User: The target is a nucleotide kinase, possibly just one domain of it: MTTNKNFDPVDRPQHYNEGKIECIDAIESACIGLDGFEGVCTGNAIKYMWRWKKKAKPAEDVKKSIWYLQRLLKYLEQQPTNA

The starting design is a 94-residue minibinder: SEESIDDLEDEYDNILMKDEPIDPKKLKKVAHKILKKLGVSKKIIKEVDKLFEGIDEDEVLEYVEGLIQLAKAKEGNPEFYGEYAKKAIEKLKQ

This is the structural model for those sequences.
């Protein structure tokens, strides 16, 4: 067995909080079974939560995530089955 | 110089966030920039124009977002987030 420091597991942490999971994979999982509009809202909400700290205007990204969540909520409240 | 894809997607979402009816002309203009930058053909971009003329806001959002995600993936990995993109493209074929 080698103790070579070039081993990939050290360079790619396994924890979600350490950026191991790709945003698109999280979105794909969350959108299973959603209709198209539900998917748009959910996917974008996740996208902006994923990236707000990496952008020059993080508060704007948080607002965008909130907007998509609110739009999704409005959509759900308008569906007859939720009346 | 040209805006980045991220800058254009931000502009697209800023139009959506207005506390007023969504302006399809503004959305179309930004969608054109995004699709052109991603190398989408002029023929497909013209089909996007038809969507802005004839379908409701929710369907436009589904279709344009789907095209953007397909173009960003390059490999056409639309199976999940792209399921609604796939639906949007199938609507074009109808």
């Amino acid at each position: 067995m080698t103790t070579n420091k070039n081993f990939d597991p050290v360079d790619r942490p396994q924890h979600y909080n350490e950026g191991k999971i790709e945003c698109i994979d999280a979105i794909e999982s969350a959108c299973i079974g959603l209709d198209g509009f539900e998917g748009v809202c959910t996917g974008n909400a996740i996208k902006y939560m994923w990236r707000w700290k990496k952008k020059a205007k993080p508060a704007e990204d948080v607002k965008k995530s909130i907007w998509y969540l609110q739009r999704l909520l409005k959509y759900l409240e308008q569906q007859p089955t939720n009346a | 110089s040209e805006e980045s894809i991220d800058d254009l997607e931000d502009e697209y979402d800023n139009i959506l966030m207005k506390d007023e009816p969504i302006d399809p002309k503004k959305l179309k203009k930004v969608a054109h920039k995004i699709l052109k930058k991603l190398g989408v053909s002029k023929k497909i971009i013209k089909e996007v124009d038809k969507l802005f003329e004839g379908i409701d806001e929710d369907e436009v959002l589904e279709y344009v977002e789907g095209l953007i995600q397909l173009a960003k993936a390059k490999e056409g990995n639309p199976e999940f987030y792209g399921e609604y993109a796939k639906k949007a493209i199938e609507k074009l074929k109808q």

What is the site like?

Model: It is a helical surface where the target's I24, F37, V40, Y48, W67 and Y68 offer nonpolar area, G36 and G39 leave room for close approach, and K47, R51, K63, K64, R71 and K74 supply positive charge. All structures and binding effects here are computed predictions, not experimental measurements. The starting design, our first running best, cannot be placed reliably on the target.

User: Following D10R+K87V, how does the binder compare with the running best?

Model: It is predicted to bind worse. The mutations reverse a charge in binder helix 1 and remove one in helix 5. Neither design docks convincingly, so contacts cannot explain the difference.

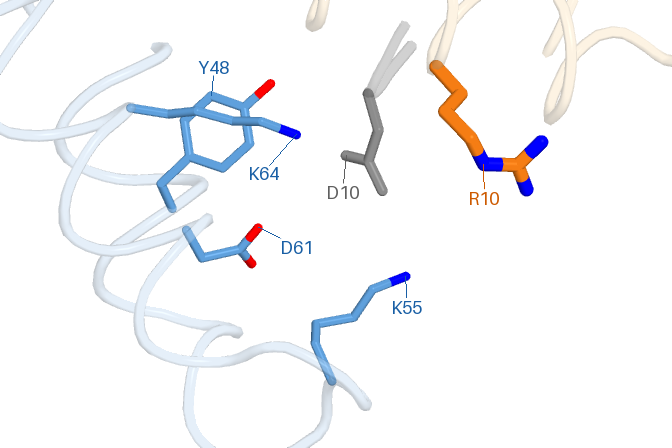
D10R near target Y48, K55, D61 and K64, with the old side chain gray, the new one orange and target residues blue. In every panel, a dashed line is a polar contact in that particular model; the text counts only contacts that most of the models share.

User: Tell me whether D10L+Y84K gains or loses affinity.

Model: It loses predicted affinity. Helix 1 trades an acid for a hydrophobic residue and helix 5 an aromatic ring for a positive charge, but the placement remains too uncertain to interpret.

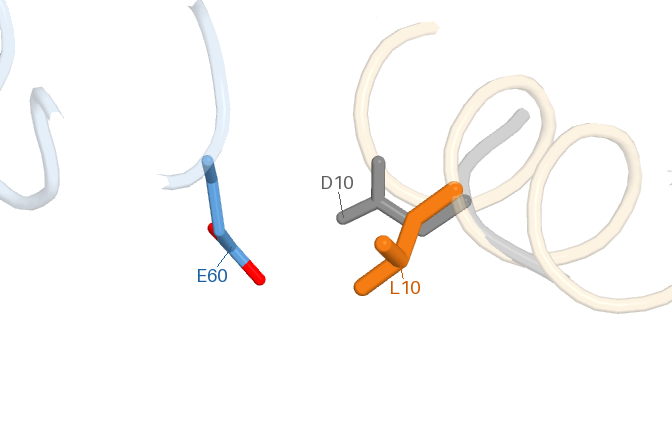
D10L near target E60, with the old binder overlaid on the new pose.

User: What is the expected outcome of D10Y alone?

Model: Diminished binding is expected, again without a dependable pose. Every mutant so far removes the binder's D10, which hints that an acid suits this basic site.

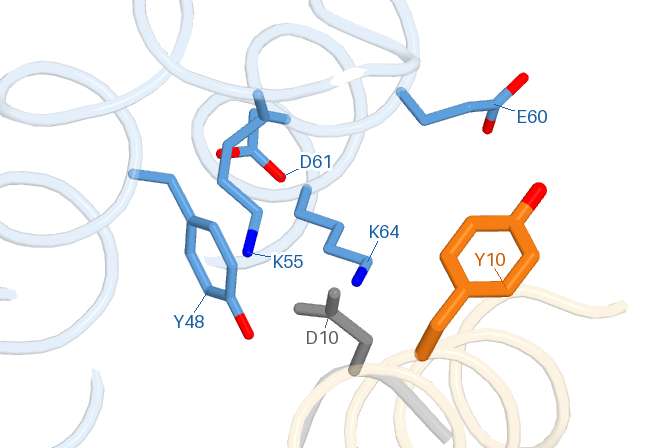
D10Y with target Y48, K55, E60, D61 and K64.

User: How does the binder compare after E65N?

Model: It is predicted to bind better, and E65N is carried forward. A credible pose emerges, with N65 in binder helix 4 resting against target V40. A shorter, neutral amide may be easier to bury beside valine than a carboxylate.

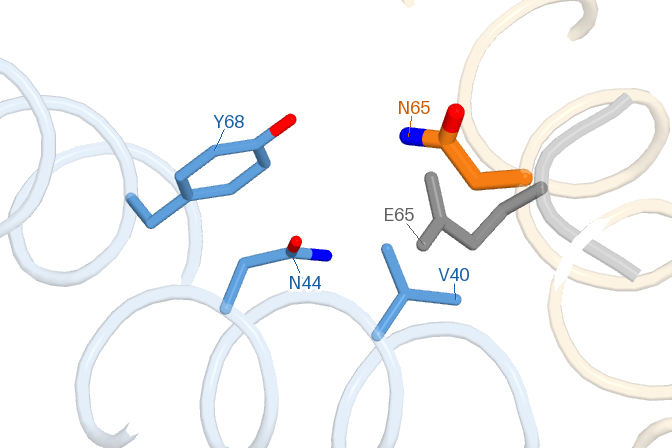
E65N with target V40, N44 and Y68.

User: Does L61I+F80Y gain or lose affinity?

Model: It gains affinity in the prediction and becomes the running best. In helix 4, L61 touches target F37 and W67, and I61 adds V40, perhaps fitting this hydrophobic patch more closely. Binder loop residue 80 moves from target I24 and I27 to E28, while binder M17 leaves target K63. Neither mutation can be credited separately.

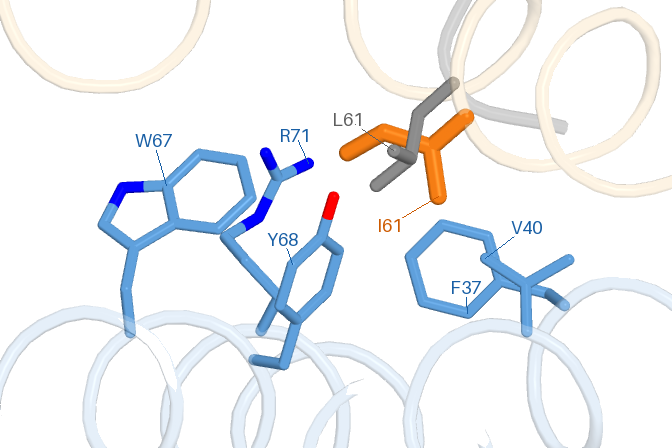
L61I with target F37, V40, W67, Y68 and R71.

User: What should we expect from E62D?

Model: Much weaker binding is predicted. E62 in helix 4 lies against target G36 and F37, whereas the D62 mutant has no reliable pose. The charge is the same, so glutamate's extra reach seems to matter.

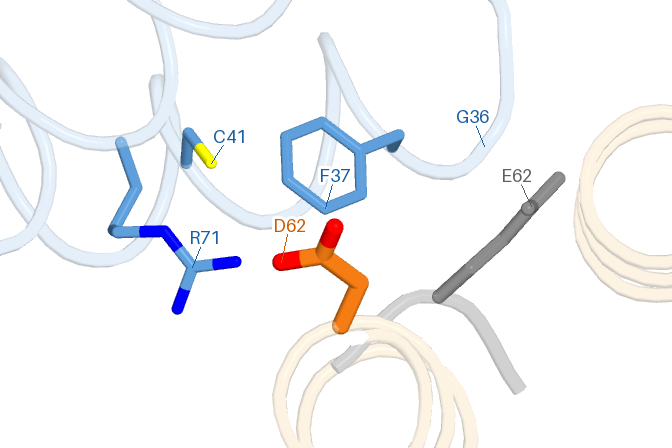
E62D overlaid on the earlier pose, with target G36, F37, C41 and R71.

User: Where does E9Q stand against the running best?

Model: It is modelled to bind worse. E9 in helix 1 forms a salt bridge with target K47, while Q9 only grazes K47 and Y48. Glutamine is similar in size, so the missing charge is the likely cause.

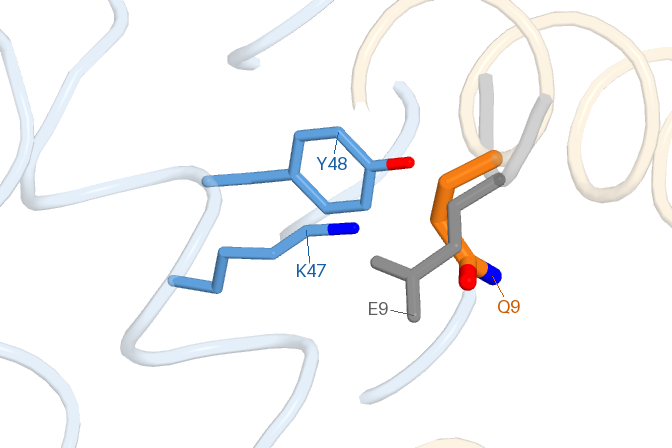
E9Q with target K47 and Y48.

User: Is affinity gained or lost with E62V?

Model: Predicted affinity is lost. V62 exchanges target G36 for V40 while keeping F37, and the binder repositions, letting its N65 hydrogen-bond to target N44. Valine suits nonpolar neighbours but, like aspartate, may be too short here.

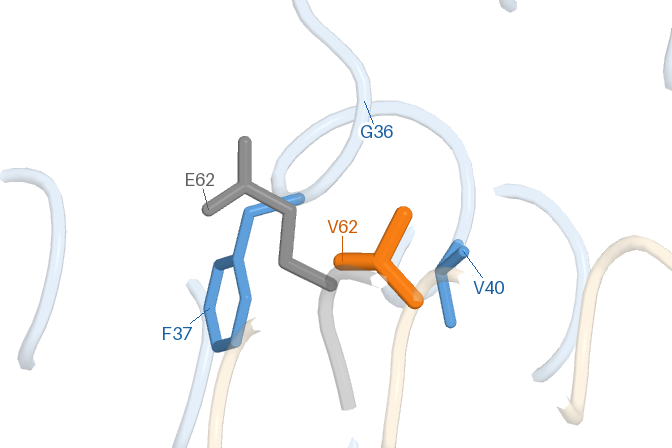
E62V with target G36, F37 and V40.

User: What is the expected result of I61F+N77S?

Model: The prediction is reduced binding. F61 gives up isoleucine's hold on target F37, V40 and W67, and loop position 77 stays off the interface. The binder moves: its E62 leaves target G36 for a salt bridge with R71, and its M17 regains target K63, but its D10 and D58 lose their contacts with target K64 and F37, respectively. The ring may be too bulky, though its effect is not isolated.

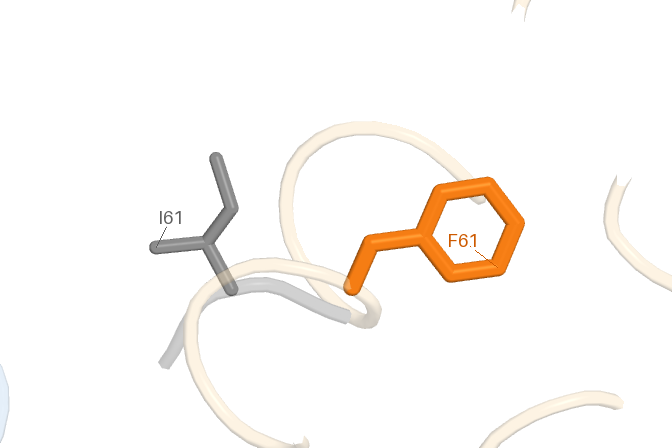
I61F with the old binder overlaid on the new pose and no target residue close enough to draw.

User: How does binding compare following D6T+M17Q?

Model: It is predicted to be far worse, with no trustworthy pose left. In helix 1, D6 hydrogen-bonds to target H15 and Y16 and pairs with R51 and K55, while M17 leans on target K64 and W67. Losing either the charge or the hydrophobic contact could be responsible.

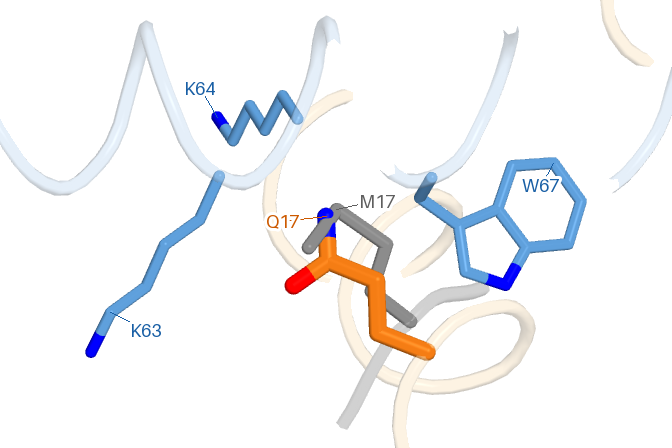
M17Q with target K63, K64 and W67.

User: Tell me whether P24R+E79V gains or loses affinity.

Model: It gains predicted affinity, and both mutations are kept. Neither position 24 in helix 2 nor loop position 79 makes lasting target contact, before or after, so the effect is presumably indirect. The binder resettles, with its D13 forming a salt bridge to target K64, its L16 meeting Y68 and its M17 meeting K63. Binder D6 loses its salt bridges to target R51 and K55, and binder D10 its bridge to R51.

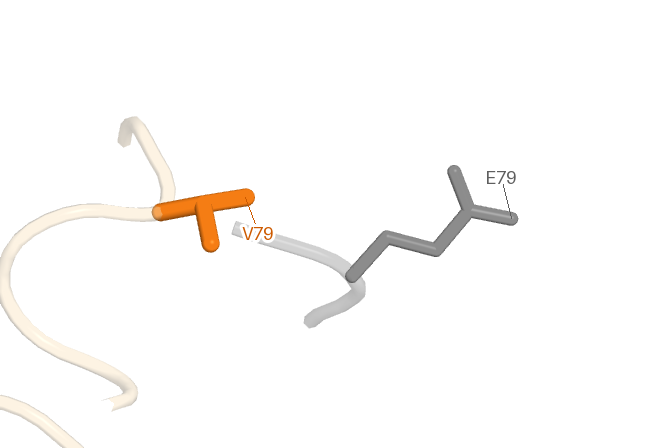
E79V with the old binder overlaid on the new pose and no target residue within drawing range.

User: What is the expected outcome of E9A+E62R?

Model: Greatly diminished binding is expected. A9 cannot pair with target K47 and merely brushes Y48. R62 keeps the contacts E62 now has with target G36 and V40, but brings positive charge to a basic site. Binder D10 regains target R51, while binder I22 loses W67. Both positions have suffered from single substitutions, so both may contribute.

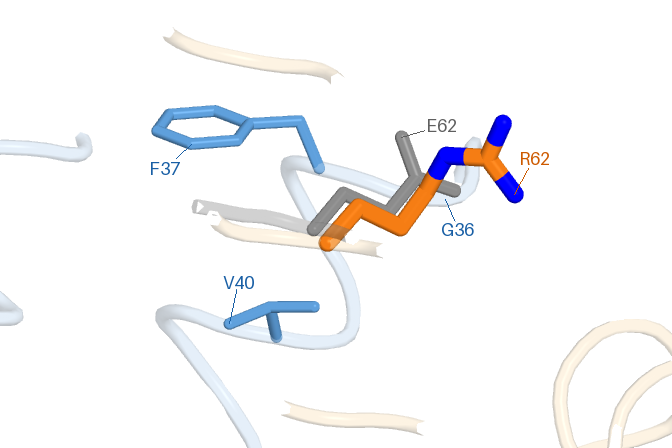
E62R with target G36, F37 and V40.

User: How does D58N+I61L compare with the running best?

Model: It is computed to bind much worse. In helix 4, N58 turns a salt bridge with target R71 into a hydrogen bond, and positions 58 and 61 both stay against target F37. Binder D10 picks up target R51, but the binder's E20 and I22 let go of K74 and W67. This mutant alone cannot show which mutation is costly.

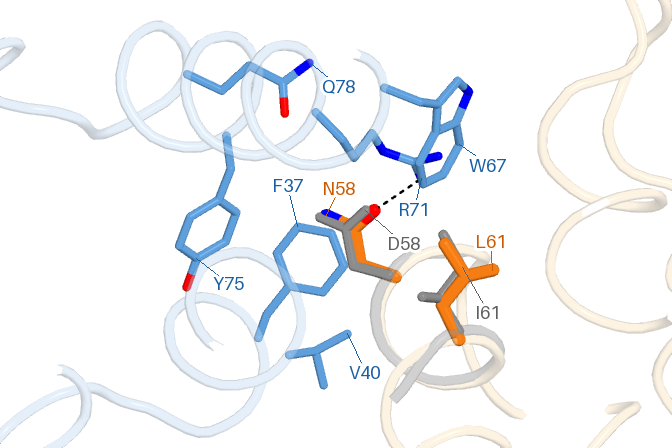
D58N+I61L with target F37, V40, W67, R71, Y75 and Q78.

User: On the present running best, does D10Y gain or lose affinity?

Model: It loses a great deal of predicted affinity. D10's salt bridge to target K64 gives way to a ring lying against K64, W67 and Y68. The binder is displaced, and its D13, L16 and I22 lose target K64, Y68 and W67, respectively. The new packing apparently costs more than it provides.

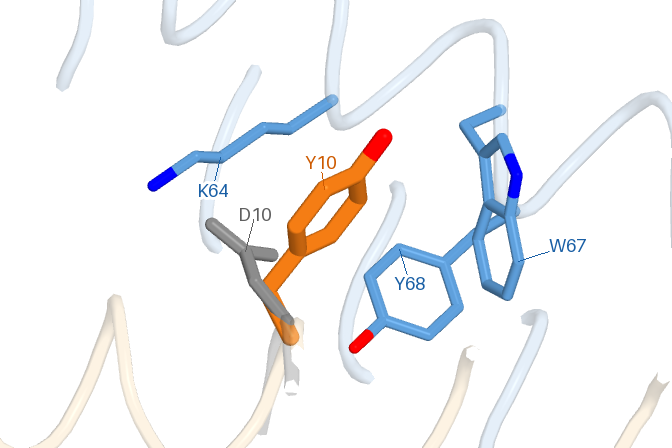
D10Y with target K64, W67 and Y68, the old binder overlaid on the new pose.

User: What is expected of N14D+Y80F?

Model: Predicted binding is about the same, so the running best stands. In helix 1, N14 only skims target K64, and D14 sits near the like-charged target E60. Y80 contacts target I24 and I27, whereas F80 contacts I27, G43 and N44, and binder I22 loses target W67. The changes may be minor or may cancel.

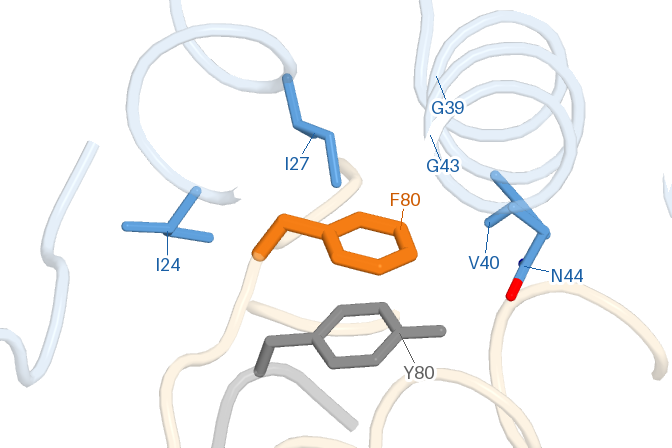
Y80F with target I24, I27, G39, V40, G43 and N44.

User: Following D58N+E83D, how does the binder compare?

Model: It is predicted to bind better and becomes the running best. N58 again stays against target F37 and hydrogen-bonds to R71 in place of the salt bridge, while position 83 in helix 5 has no lasting target contact. The contacts do not explain the gain. Since D58N is tolerated here, I61L looks the likelier cause of the earlier drop, although E83D could be compensating.

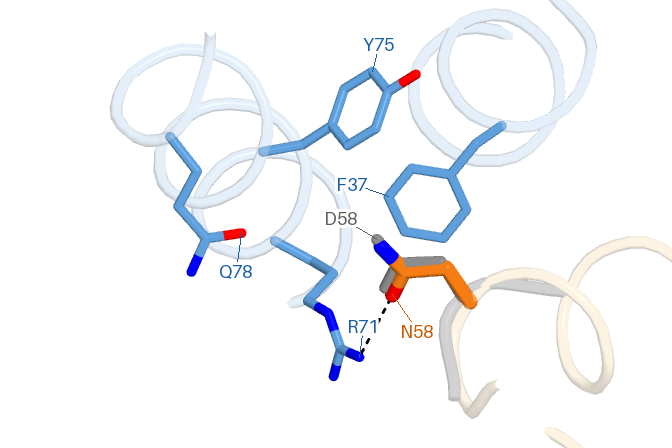
D58N with target F37, R71, Y75 and Q78.

User: Does affinity rise or fall with E9D+I61V?

Model: Predicted affinity falls sharply. D9 keeps the salt bridge to target K47, and V61 keeps F37 and adds V40. However, binder I22 loses target W67, and binder E62 loses both its packing against F37 and a hydrogen bond to that residue's backbone. Shortening either side chain may disturb how its neighbours sit.

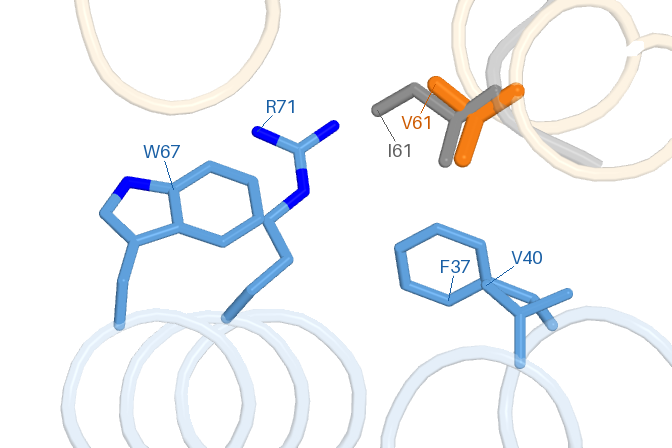
I61V with target F37, V40, W67 and R71.

User: What outcome is expected for E57K+Y84F?

Model: Far weaker binding is expected. E57 in helix 4 pairs with target R71, whereas K57 lies against W67 and R71, putting like charges together. Y84 covers target G36, G39 and V40, but F84 makes no lasting contact. The binder reorients, its D13, L16 and M17 losing target K64, Y68 and K63, although its D6 and N14 gain R51 and K64. Repulsion is a plausible cause, but the missing hydroxyl may also matter.

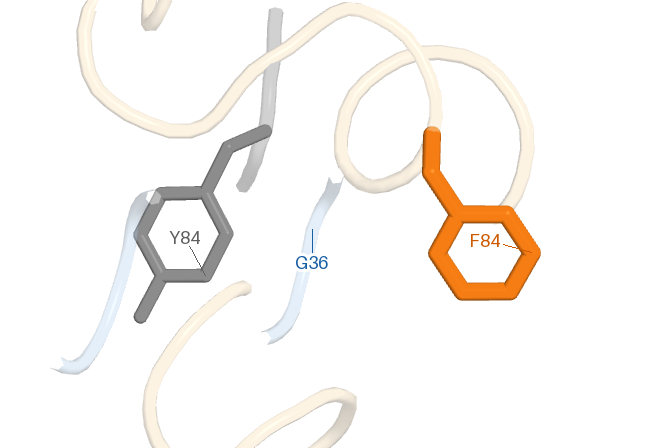
Y84F near target G36, with the old binder overlaid on the new pose.

User: How does E62Q+Y81N compare with the running best?

Model: It is predicted to bind worse. Q62 still lies against target G36 and F37 but lacks the hydrogen bond to the F37 backbone, and loop position 81 stays off the interface. Glutamate's carboxylate is probably the better acceptor, though Y81N could act indirectly.

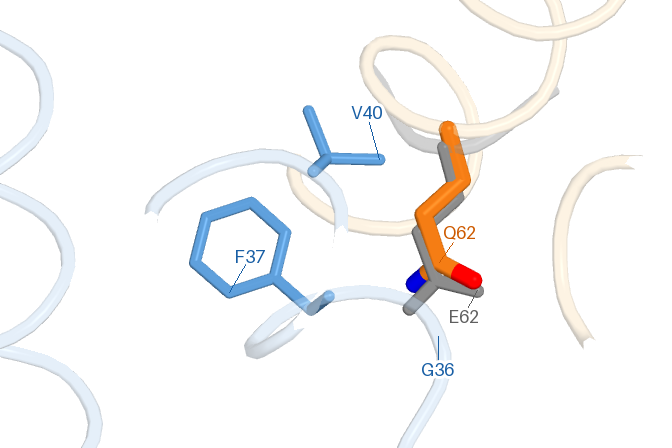
E62Q with target G36, F37 and V40.

User: Which design is best overall?

Model: The one carrying P24R+D58N+L61I+E65N+E79V+F80Y+E83D, which has a confidently modelled interface and is predicted to bind far better than the start: SEESIDDLEDEYDNILMKDEPIDRKKLKKVAHKILKKLGVSKKIIKEVDKLFEGIDENEVIEYVNGLIQLAKAKEGNPVYYGDYAKKAIEKLKQ

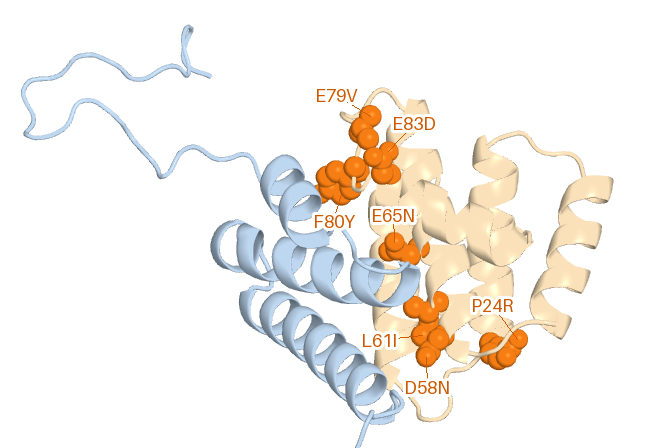
The final complex, with the target pale blue, the binder pale orange and side chains that differ from the start as orange spheres.

User: What does this target want from a binder?

Model: The predictions favor acids facing its basic residues. Binder E9 pairs with target K47, D10 with R51 and K64, D13 with K64, E20 with K74, and E57 with R71. Between these, hydrophobic side chains cover the target's aromatics: binder L16, M17 and I22 at W67, with L16 also at Y68, and binder I61 at F37.

Around target G36, F37 and V40, fit appears especially important. The favored binder residues are isoleucine at 61, glutamate at 62 for its reach and hydrogen bond to the target backbone, a small neutral amide at 65 and tyrosine at 84. Asparagine works at 58, and either tyrosine or phenylalanine seems acceptable at 80. Support for several of these comes only from paired mutations or modelled contacts.

The predictions argue against neutralizing binder E9, putting a bulky ring at 10 or shortening E62. Less certainly, they argue against positive charge at 57 or 62 and against reshaping I61. Extra contact at one position is a poor trade when it pulls the rest of the binder out of place.